# Editing a minibinder against a Gossypium RNase H type-1 domain-containing protein

The target is an RNase H type-1 domain-containing protein from Gossypium.

Target sequence: MDTLVFHAKMRALLWGRAAFEECRFHERLWWFFPYKCCLSNSDSGGWCFPPHGWLKFNVSGIAFEGAWGGGGVLRDEDGIVRALFSGPFDVGDSESTKSGAIITALDIFIEIGWNGSVSLIIEIGSREVFSWILEKSRRHWLHQVIFADLEQRWSRVGELSFSVAEANGNEMEDSLAIAGMNRTCMFKAWW

Starting minibinder: PSLRELIEELARSDDEQIRRAGQVILDAYEVAERLGSRGENLRRSVEAVARQLARIRDERRRQ

In silico complex, binder last:
């Protein structure tokens, strides 16, 4: 059971947490803003605010009946929407679709020009993809190109962390991904 | 106004970014409506985004 091993922050998990799967928060969120950091469990859903100085980009990648879609919403520390995307992907499996959604979010964040001034959390609905990001030993060979693309963007984003969405914390993004399958191209907007 | 009316208003905004975003969230709203009672949480999320877009639109009009 080493899927979500946070070596430097395992002591934070010892302070009242017994199970890894109940502890779904970025290590810095827990230390700096525990009031704003929500711990998820199977019975309580909802979206948790990022800490001061961070933005949170919730993303979804969905594959259905030979169509692939992505969606995402960027929100600031007050929960205000700053960006969104919805559109199709050309890739042909669920894992590539989910990683495509992450890549799209990183590209938008970089294009906005905030990648030197604020920190970013990517929140995803797949625990499997989350564990791939954190543990190189779990990366399947088919995913090596995906992780190279992700690491390239990671080096350009500055401070970046990942988290796993609550059961109900990613529904808007899921709907944008479903709607996105039917678009002719990826729609992106920020303000 | 109803949630649908708000979203349709956003989708007709003279601000291009707000208008296009409104058209996108109208699609999410249609998904929520087709889900019926199973779409209640999604409907609430769509409403939160729509109200935030309306606030952004109104803030831009004051500038």
């Amino acid at each position: 059971m080493d899927t979500l091993v946070f070596h430097a922050k395992m002591r934070a998990l010892l302070w009242g947490r017994a199970a890894f799967e109940e502890c779904r928060f970025h290590e810095r969120l827990w230390w700096f803003f525990p009031y704003k950091c929500c711990l998820s469990n199977s019975d309580s859903g909802g979206w948790c605010f990022p800490p001061h100085g961070w933005l949170k980009f919730n993303v979804s990648g969905i594959a259905f009946e030979g169509a692939w879609g992505g969606g995402g919403v960027l929100r600031d520390e007050d929960g205000i929407v700053r960006a969104l995307f919805s559109g199709p992907f050309d890739v042909g499996d669920s894992e590539s679709t989910k990683s495509g959604a992450i890549i799209t979010a990183l590209d938008i964040f970089i294009e906005i020009g905030w990648n030197g001034s604020v920190s970013l959390i990517i929140e995803i609905g797949s625990r499997e993809v989350f564990s791939w990001i954190l543990e190189k030993s779990r990366r399947h060979w088919l995913h090596q190109v995906i992780f190279a693309d992700l690491e390239q963007r990671w080096s350009r984003v500055g401070e970046l962390s990942f988290s796993v969405a609550e059961a109900n914390g990613n529904e808007m993004e899921d709907s944008l991904a479903i709607a996105g399958m039917n678009r002719t191209c990826m729609f992106k907007a920020w303000w | 106004p109803s949630l649908r009316e708000l979203i349709e208003e956003l989708a007709r905004s003279d601000d291009e970014q707000i208008r296009r975003a409104g058209q996108v969230i109208l699609d999410a709203y249609e998904v929520a409506e087709r889900l019926g009672s199973r779409g209640e949480n999604l409907r609430r999320s769509v409403e939160a985004v729509a109200r935030q877009l309306a606030r952004i639109r109104d803030e831009r009009r004051r500038q």

All structures and binding effects described here are computed, and confirming them would take experiments.

## Round 1: Q52E

Q52E is predicted to diminish binding sharply. In the starting design, our first parent, Q52 on binder helix 3 hydrogen-bonds to the backbone of target G79 and V81 and packs against target I80 and V81. The glutamate variant has no reliable bound structure. Although the two side chains are nearly the same shape, a negative charge is probably costly beside backbone carbonyls and nonpolar groups. Q52 stays.

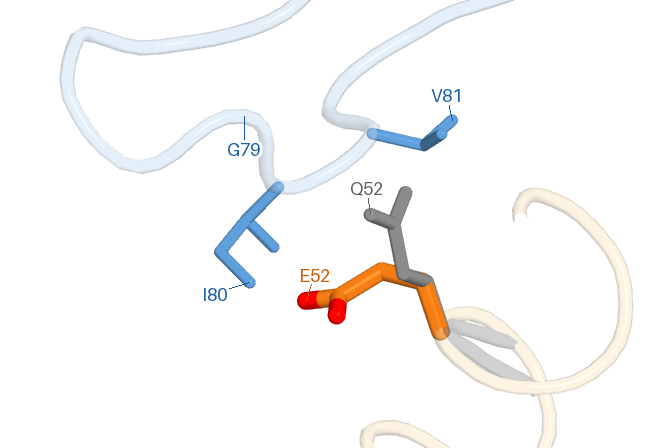
Q52E laid onto the parent's pose near target G79, I80 and V81, with the old side chain gray, the new one orange and target residues blue. The close-ups each come from a single predicted structure, whose polar contacts are dashed; the text counts only contacts that most of the models share.

## Round 2: D27K/A28P

With D27K/A28P, the design ranks far worse. Both positions lie on binder helix 2, where D27 forms a salt bridge with target R183 and touches target A179, while A28 rests against target M172. The variant cannot be placed with confidence. Lysine would face the arginine with a like charge, and proline tends to break helices, so either edit could be responsible. Neither is kept.

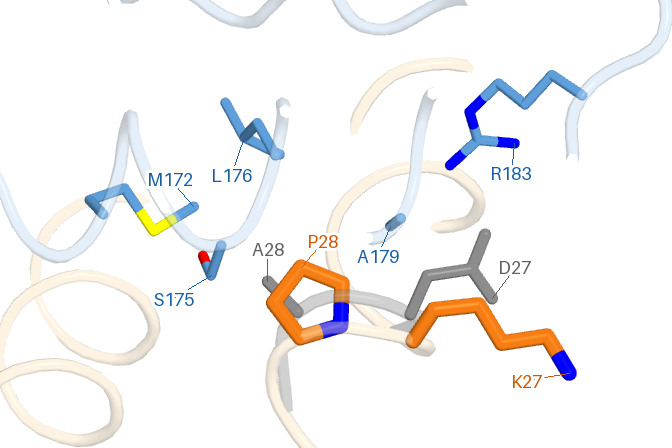
D27K/A28P laid onto the parent's pose beside target M172, S175, A179 and R183.

## Round 3: Q52F

The Q52F variant is expected to be a much weaker binder. It replaces the glutamine lying against target G79, I80 and V81, and no convincing complex emerges. Phenylalanine might suit the nonpolar neighbors chemically, but its broad, rigid ring may not fit against this loop. The starting design remains the parent.

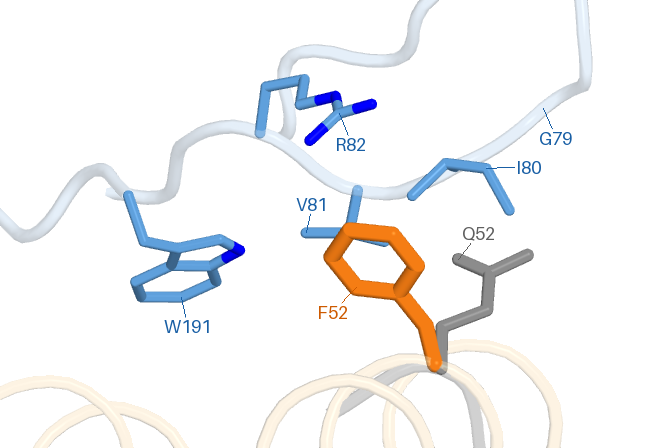
Q52F laid onto the parent's pose near target G79, I80, V81 and W191.

## Round 4: S45Q/Q52M

S45Q/Q52M, a pair of edits on binder helix 3, is expected to enhance affinity. S45 only grazes target M172, whereas the longer Q45 packs against it and hydrogen-bonds to target R75. M52 gives up glutamine's backbone hydrogen bonds and its contact with target I80, and lies against target V81 and W191.

Nearby contacts shift too. Binder N41 gains hydrogen bonds to target E171 and the backbone of target N168, while binder L42 lets go of E171 and binder V49 leaves target V81. Glutamine's reach and methionine's flexible, nonpolar chain could each contribute, so the credit belongs to the pair. This variant becomes the parent.

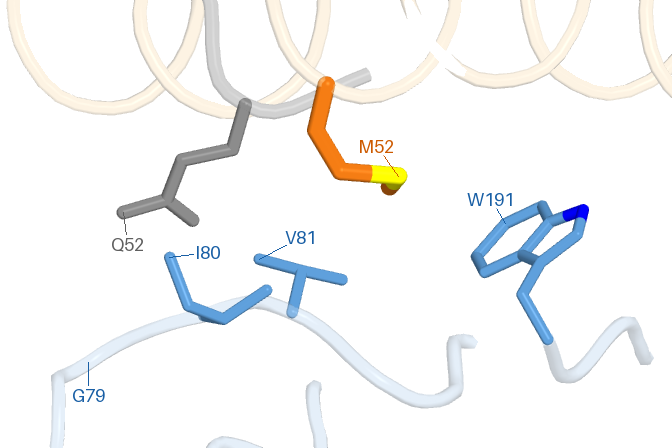
The Q52M edit beside target G79, I80, V81 and W191.

## Round 5: V24W/M52L

V24W/M52L is expected to hurt badly. In the parent, V24 on binder helix 2 sits against target R183 and F187, and binder M52 against target V81 and W191. The variant yields no dependable pose. Tryptophan may overfill the space valine occupies, and leucine branches where methionine does not, but this round cannot separate the two effects. Both edits are dropped.

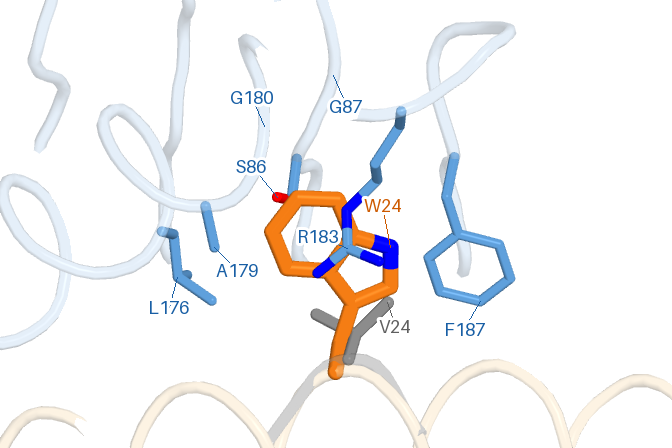
V24W laid onto the parent's pose among target L176, A179, R183 and F187.

## Round 6: A28G

For A28G, the prediction is greatly diminished binding. Binder A28 offers only a methyl group to target M172, yet without it the complex cannot be modelled reliably. Glycine probably costs both that packing and some stability in helix 2, since it makes the backbone more flexible. The parent is unchanged.

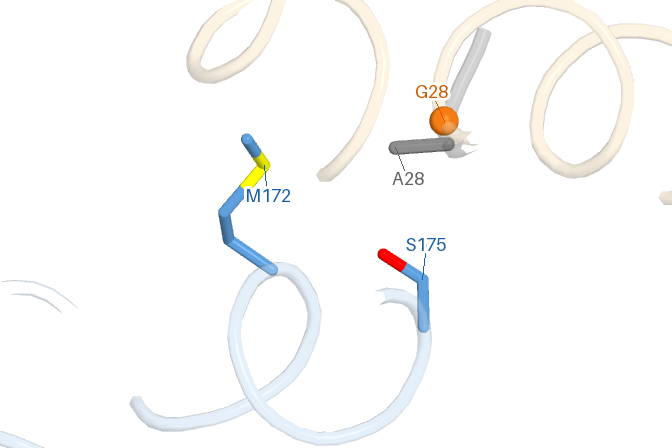
A28G laid onto the parent's pose next to target M172 and S175.

## Round 7: A28S

A28S is predicted to boost binding greatly. Binder S28 keeps alanine's packing against target M172 and adds a hydrogen bond to target S175 on the same target helix. The likely advantage is that serine supplies a hydroxyl within reach of a partner while adding very little bulk. Because this is a single edit, the gain can be assigned to it, and S28 joins the parent.

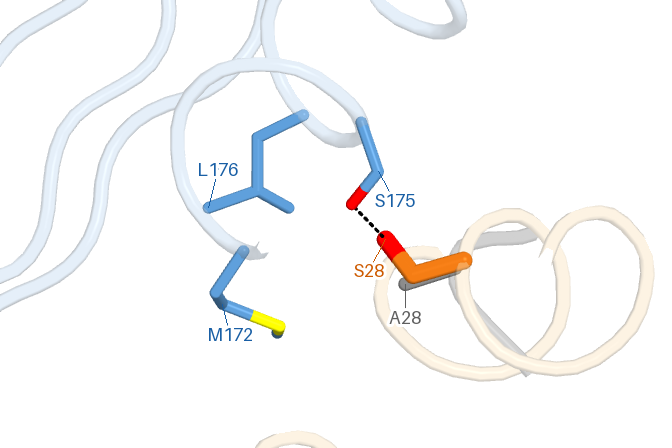
A28S beside target M172, S175 and L176.

## Round 8: R55K

R55K ranks about level with the parent. R55, on binder helix 3, only brushes target I80, and K55 makes no lasting contact. Binder I25 also loses its packing on target M172, and binder N41 its packing on target E171, with little net effect. A swap that preserves charge at the rim of the interface plausibly has little to gain or lose. R55 is retained.

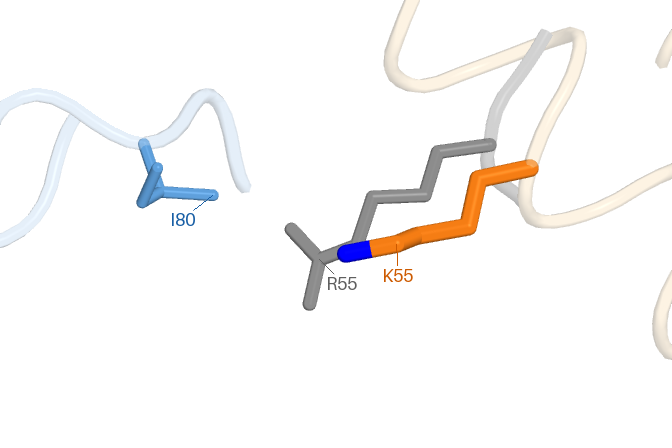
R55K near target I80.

## Round 9: I18V/N41Q

The pair I18V/N41Q is expected to reduce affinity severely. I18, on binder helix 2, makes only glancing contact with target W191. N41, on helix 3, hydrogen-bonds to target E171 and the backbone of target N168. No trustworthy pose is found for the variant. Glutamine's extra carbon could carry the amide past those partners, though shortening I18 could also disturb the binder's own packing. Neither edit goes forward.

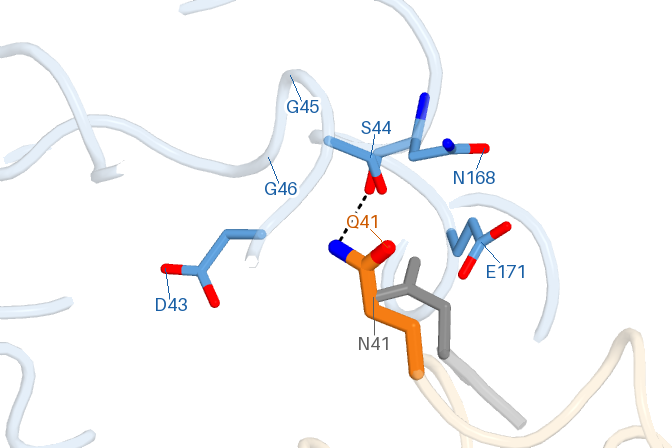
N41Q laid onto the parent's pose near target S44, G45, N168 and E171.

## Round 10: L42I

L42I is expected to leave affinity essentially unchanged. On binder helix 3, L42 packs against target M172 and S175, while I42 touches target E171 and S175. Binder V31 picks up a contact with S175, and binder I25 and S28 lose their packing on M172. The site seems to accept either nonpolar isomer by redistributing its contacts. The parent keeps L42.

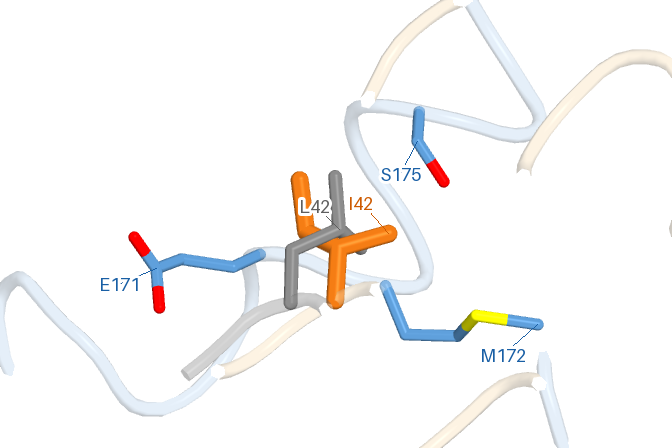
L42I beside target E171, M172 and S175.

## Round 11: M52V

The M52V variant is expected to be a stronger binder. Binder M52 touches target V81 and W191, whereas V52 touches only W191, and binder A21 loses its own contact with that tryptophan. The contacts therefore do not explain the gain. One possibility is that a compact nonpolar side chain settles against the ring with less flexibility to give up, which would also fit the poor result with bulky phenylalanine. V52 is carried forward.

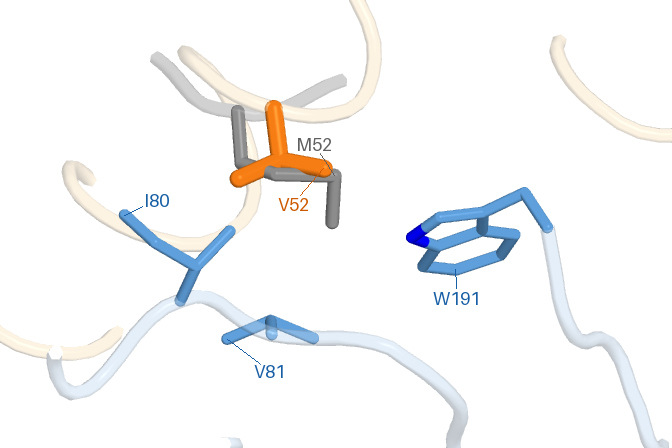
M52V near target I80, V81 and W191.

## Round 12: V24T/R60A

V24T/R60A ranks far worse than the parent. The binder adopts a different pose, in which its T24 touches target E171, away from the target R183 and F187 that V24 contacts. Binder R60 only skims target W191, and A60 has no persistent contact. Threonine resembles valine in shape but replaces a methyl with a hydroxyl, which may be unwelcome beside F187. A role for R60A cannot be excluded, and both edits are discarded.

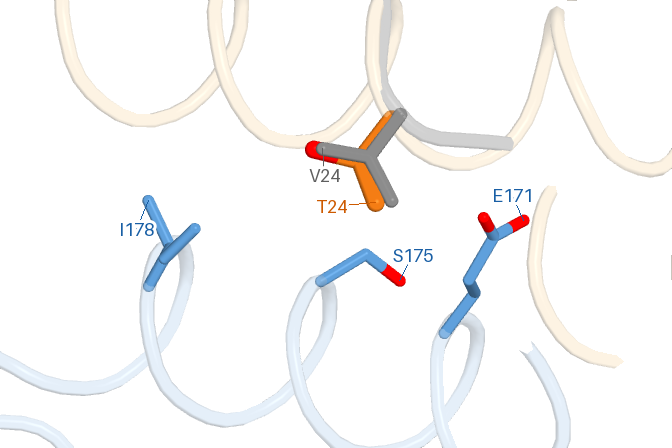
V24T near target E171, S175 and I178, with the old binder laid onto the new pose.

## Round 13: Q45F

Q45F is predicted to diminish binding substantially. Binder Q45 hydrogen-bonds to target R75 while packing against target M172, and the phenylalanine variant has no well-defined binding mode. An aromatic ring cannot reproduce the amide's hydrogen bond and may crowd its neighbors as well. Q45 stays.

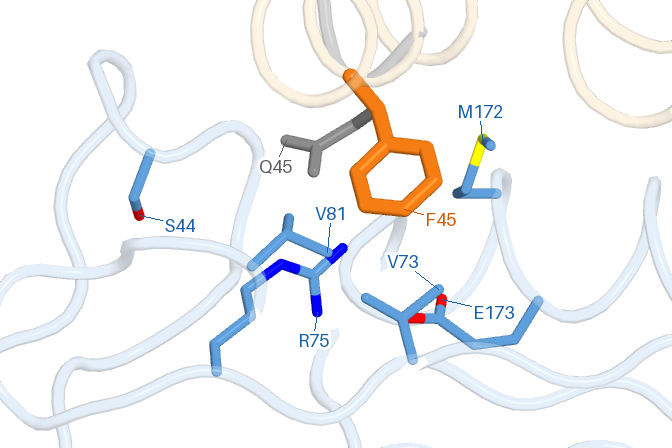
Q45F laid onto the parent's pose among target S44, R75, V81 and M172.

## Round 14: S28Y

S28Y is expected to hurt a great deal. Binder S28 lies against target M172 and hydrogen-bonds to target S175, but with tyrosine the prediction settles on no clear complex. Tyrosine also has a hydroxyl, though at the far end of a large ring. Since alanine and serine both fit here, lack of room is the likely problem. The edit is set aside.

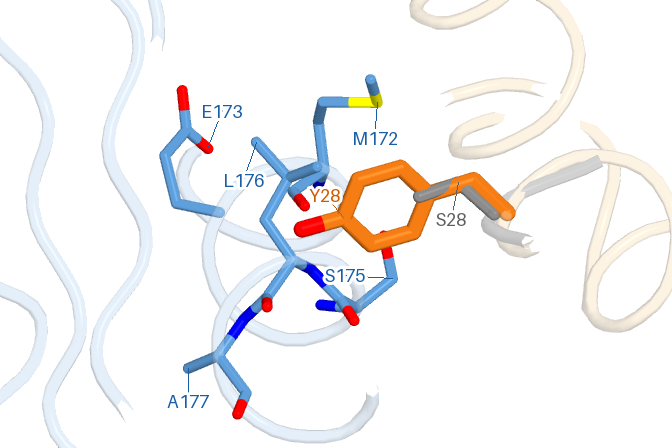
S28Y laid onto the parent's pose beside target M172, S175 and L176.

## Round 15: V24W

On its own, V24W is expected to reduce affinity steeply. Binder V24 packs against target R183 and F187, and the tryptophan variant again lacks a credible pose, probably because the ring system is too large. This edit could thus account for the result of round 5, although the parent has changed since then and M52L remains untested alone. V24 is kept.

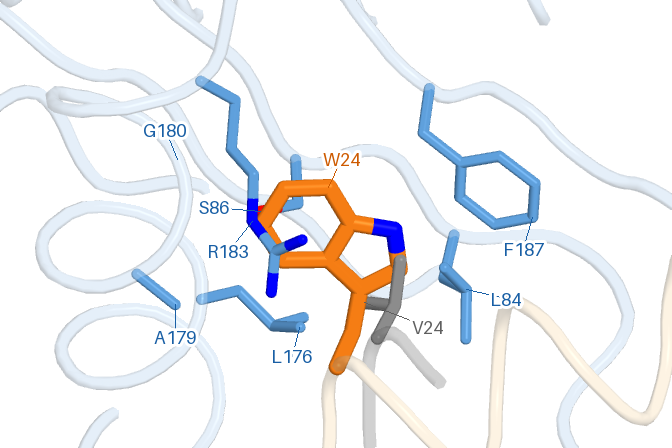
V24W laid onto the parent's pose among target L84, L176, R183 and F187.

## Round 16: S28T/Q45M

With S28T/Q45M, the design is expected to be a far weaker binder. Binder S28 and Q45 both pack against target M172, and they hydrogen-bond to target S175 and R75, respectively. The variant cannot be positioned reliably. Threonine adds a methyl at a seemingly tight site, while methionine keeps roughly glutamine's length but lacks its amide. Either could matter, and neither is adopted.

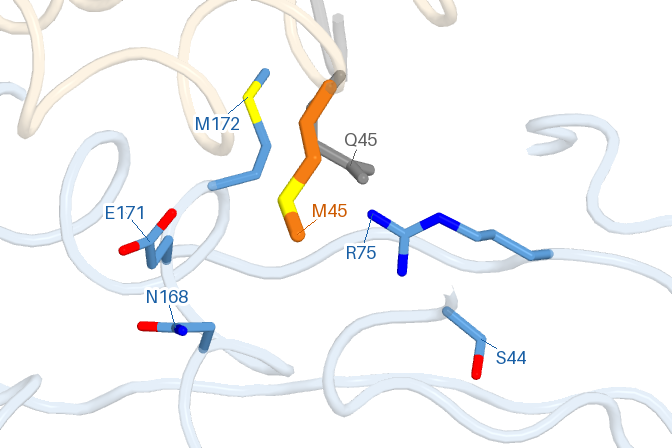
Q45M laid onto the parent's pose near target R75, N168, E171 and M172.

## The final design

The best design is the one from round 11, carrying A28S/S45Q/Q52V. It ranks far better than the start, and its interface is predicted with confidence.

Final sequence: PSLRELIEELARSDDEQIRRAGQVILDSYEVAERLGSRGENLRRQVEAVARVLARIRDERRRQ

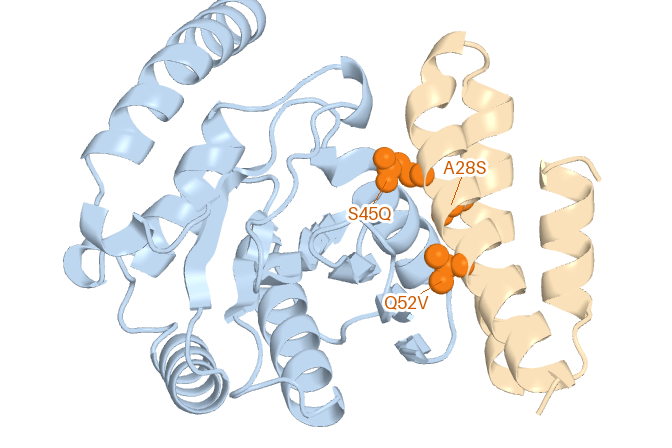
The whole final complex, with the target pale blue, the binder pale orange and the side chains that differ from the start as orange spheres.

## What this target wants from a binder

The predictions favor close packing around target M172, supported by well-placed hydrogen bonds. Binder S28, L42, Q45 and V46 all touch that methionine. Serine is the best residue tried at position 28, where it reaches target S175. Position 45 appears to need a long, neutral polar side chain for target R75, while position 42 accepts leucine or isoleucine. Binder N41 ties in target N168 and E171, though it is never edited alone.

Target W191 meets the nonpolar binder residues V52, L53 and I56, with compact valine favored over methionine at position 52. On helix 2, binder R20, A21 and V24 cover target F187, D27 pairs with target R183, and Q17 hydrogen-bonds to the backbone of target W190. A small nonpolar residue at 24 and an acidic one at 27 are the cautious choices.

The predictions argue against large aromatic residues at binder positions 24, 28, 45 and 52, glycine at 28, and glutamate at 52. Proline at 28, lysine at 27, threonine at 24 or 28, glutamine at 41 and methionine at 45 are also suspect, but each is seen only alongside another edit.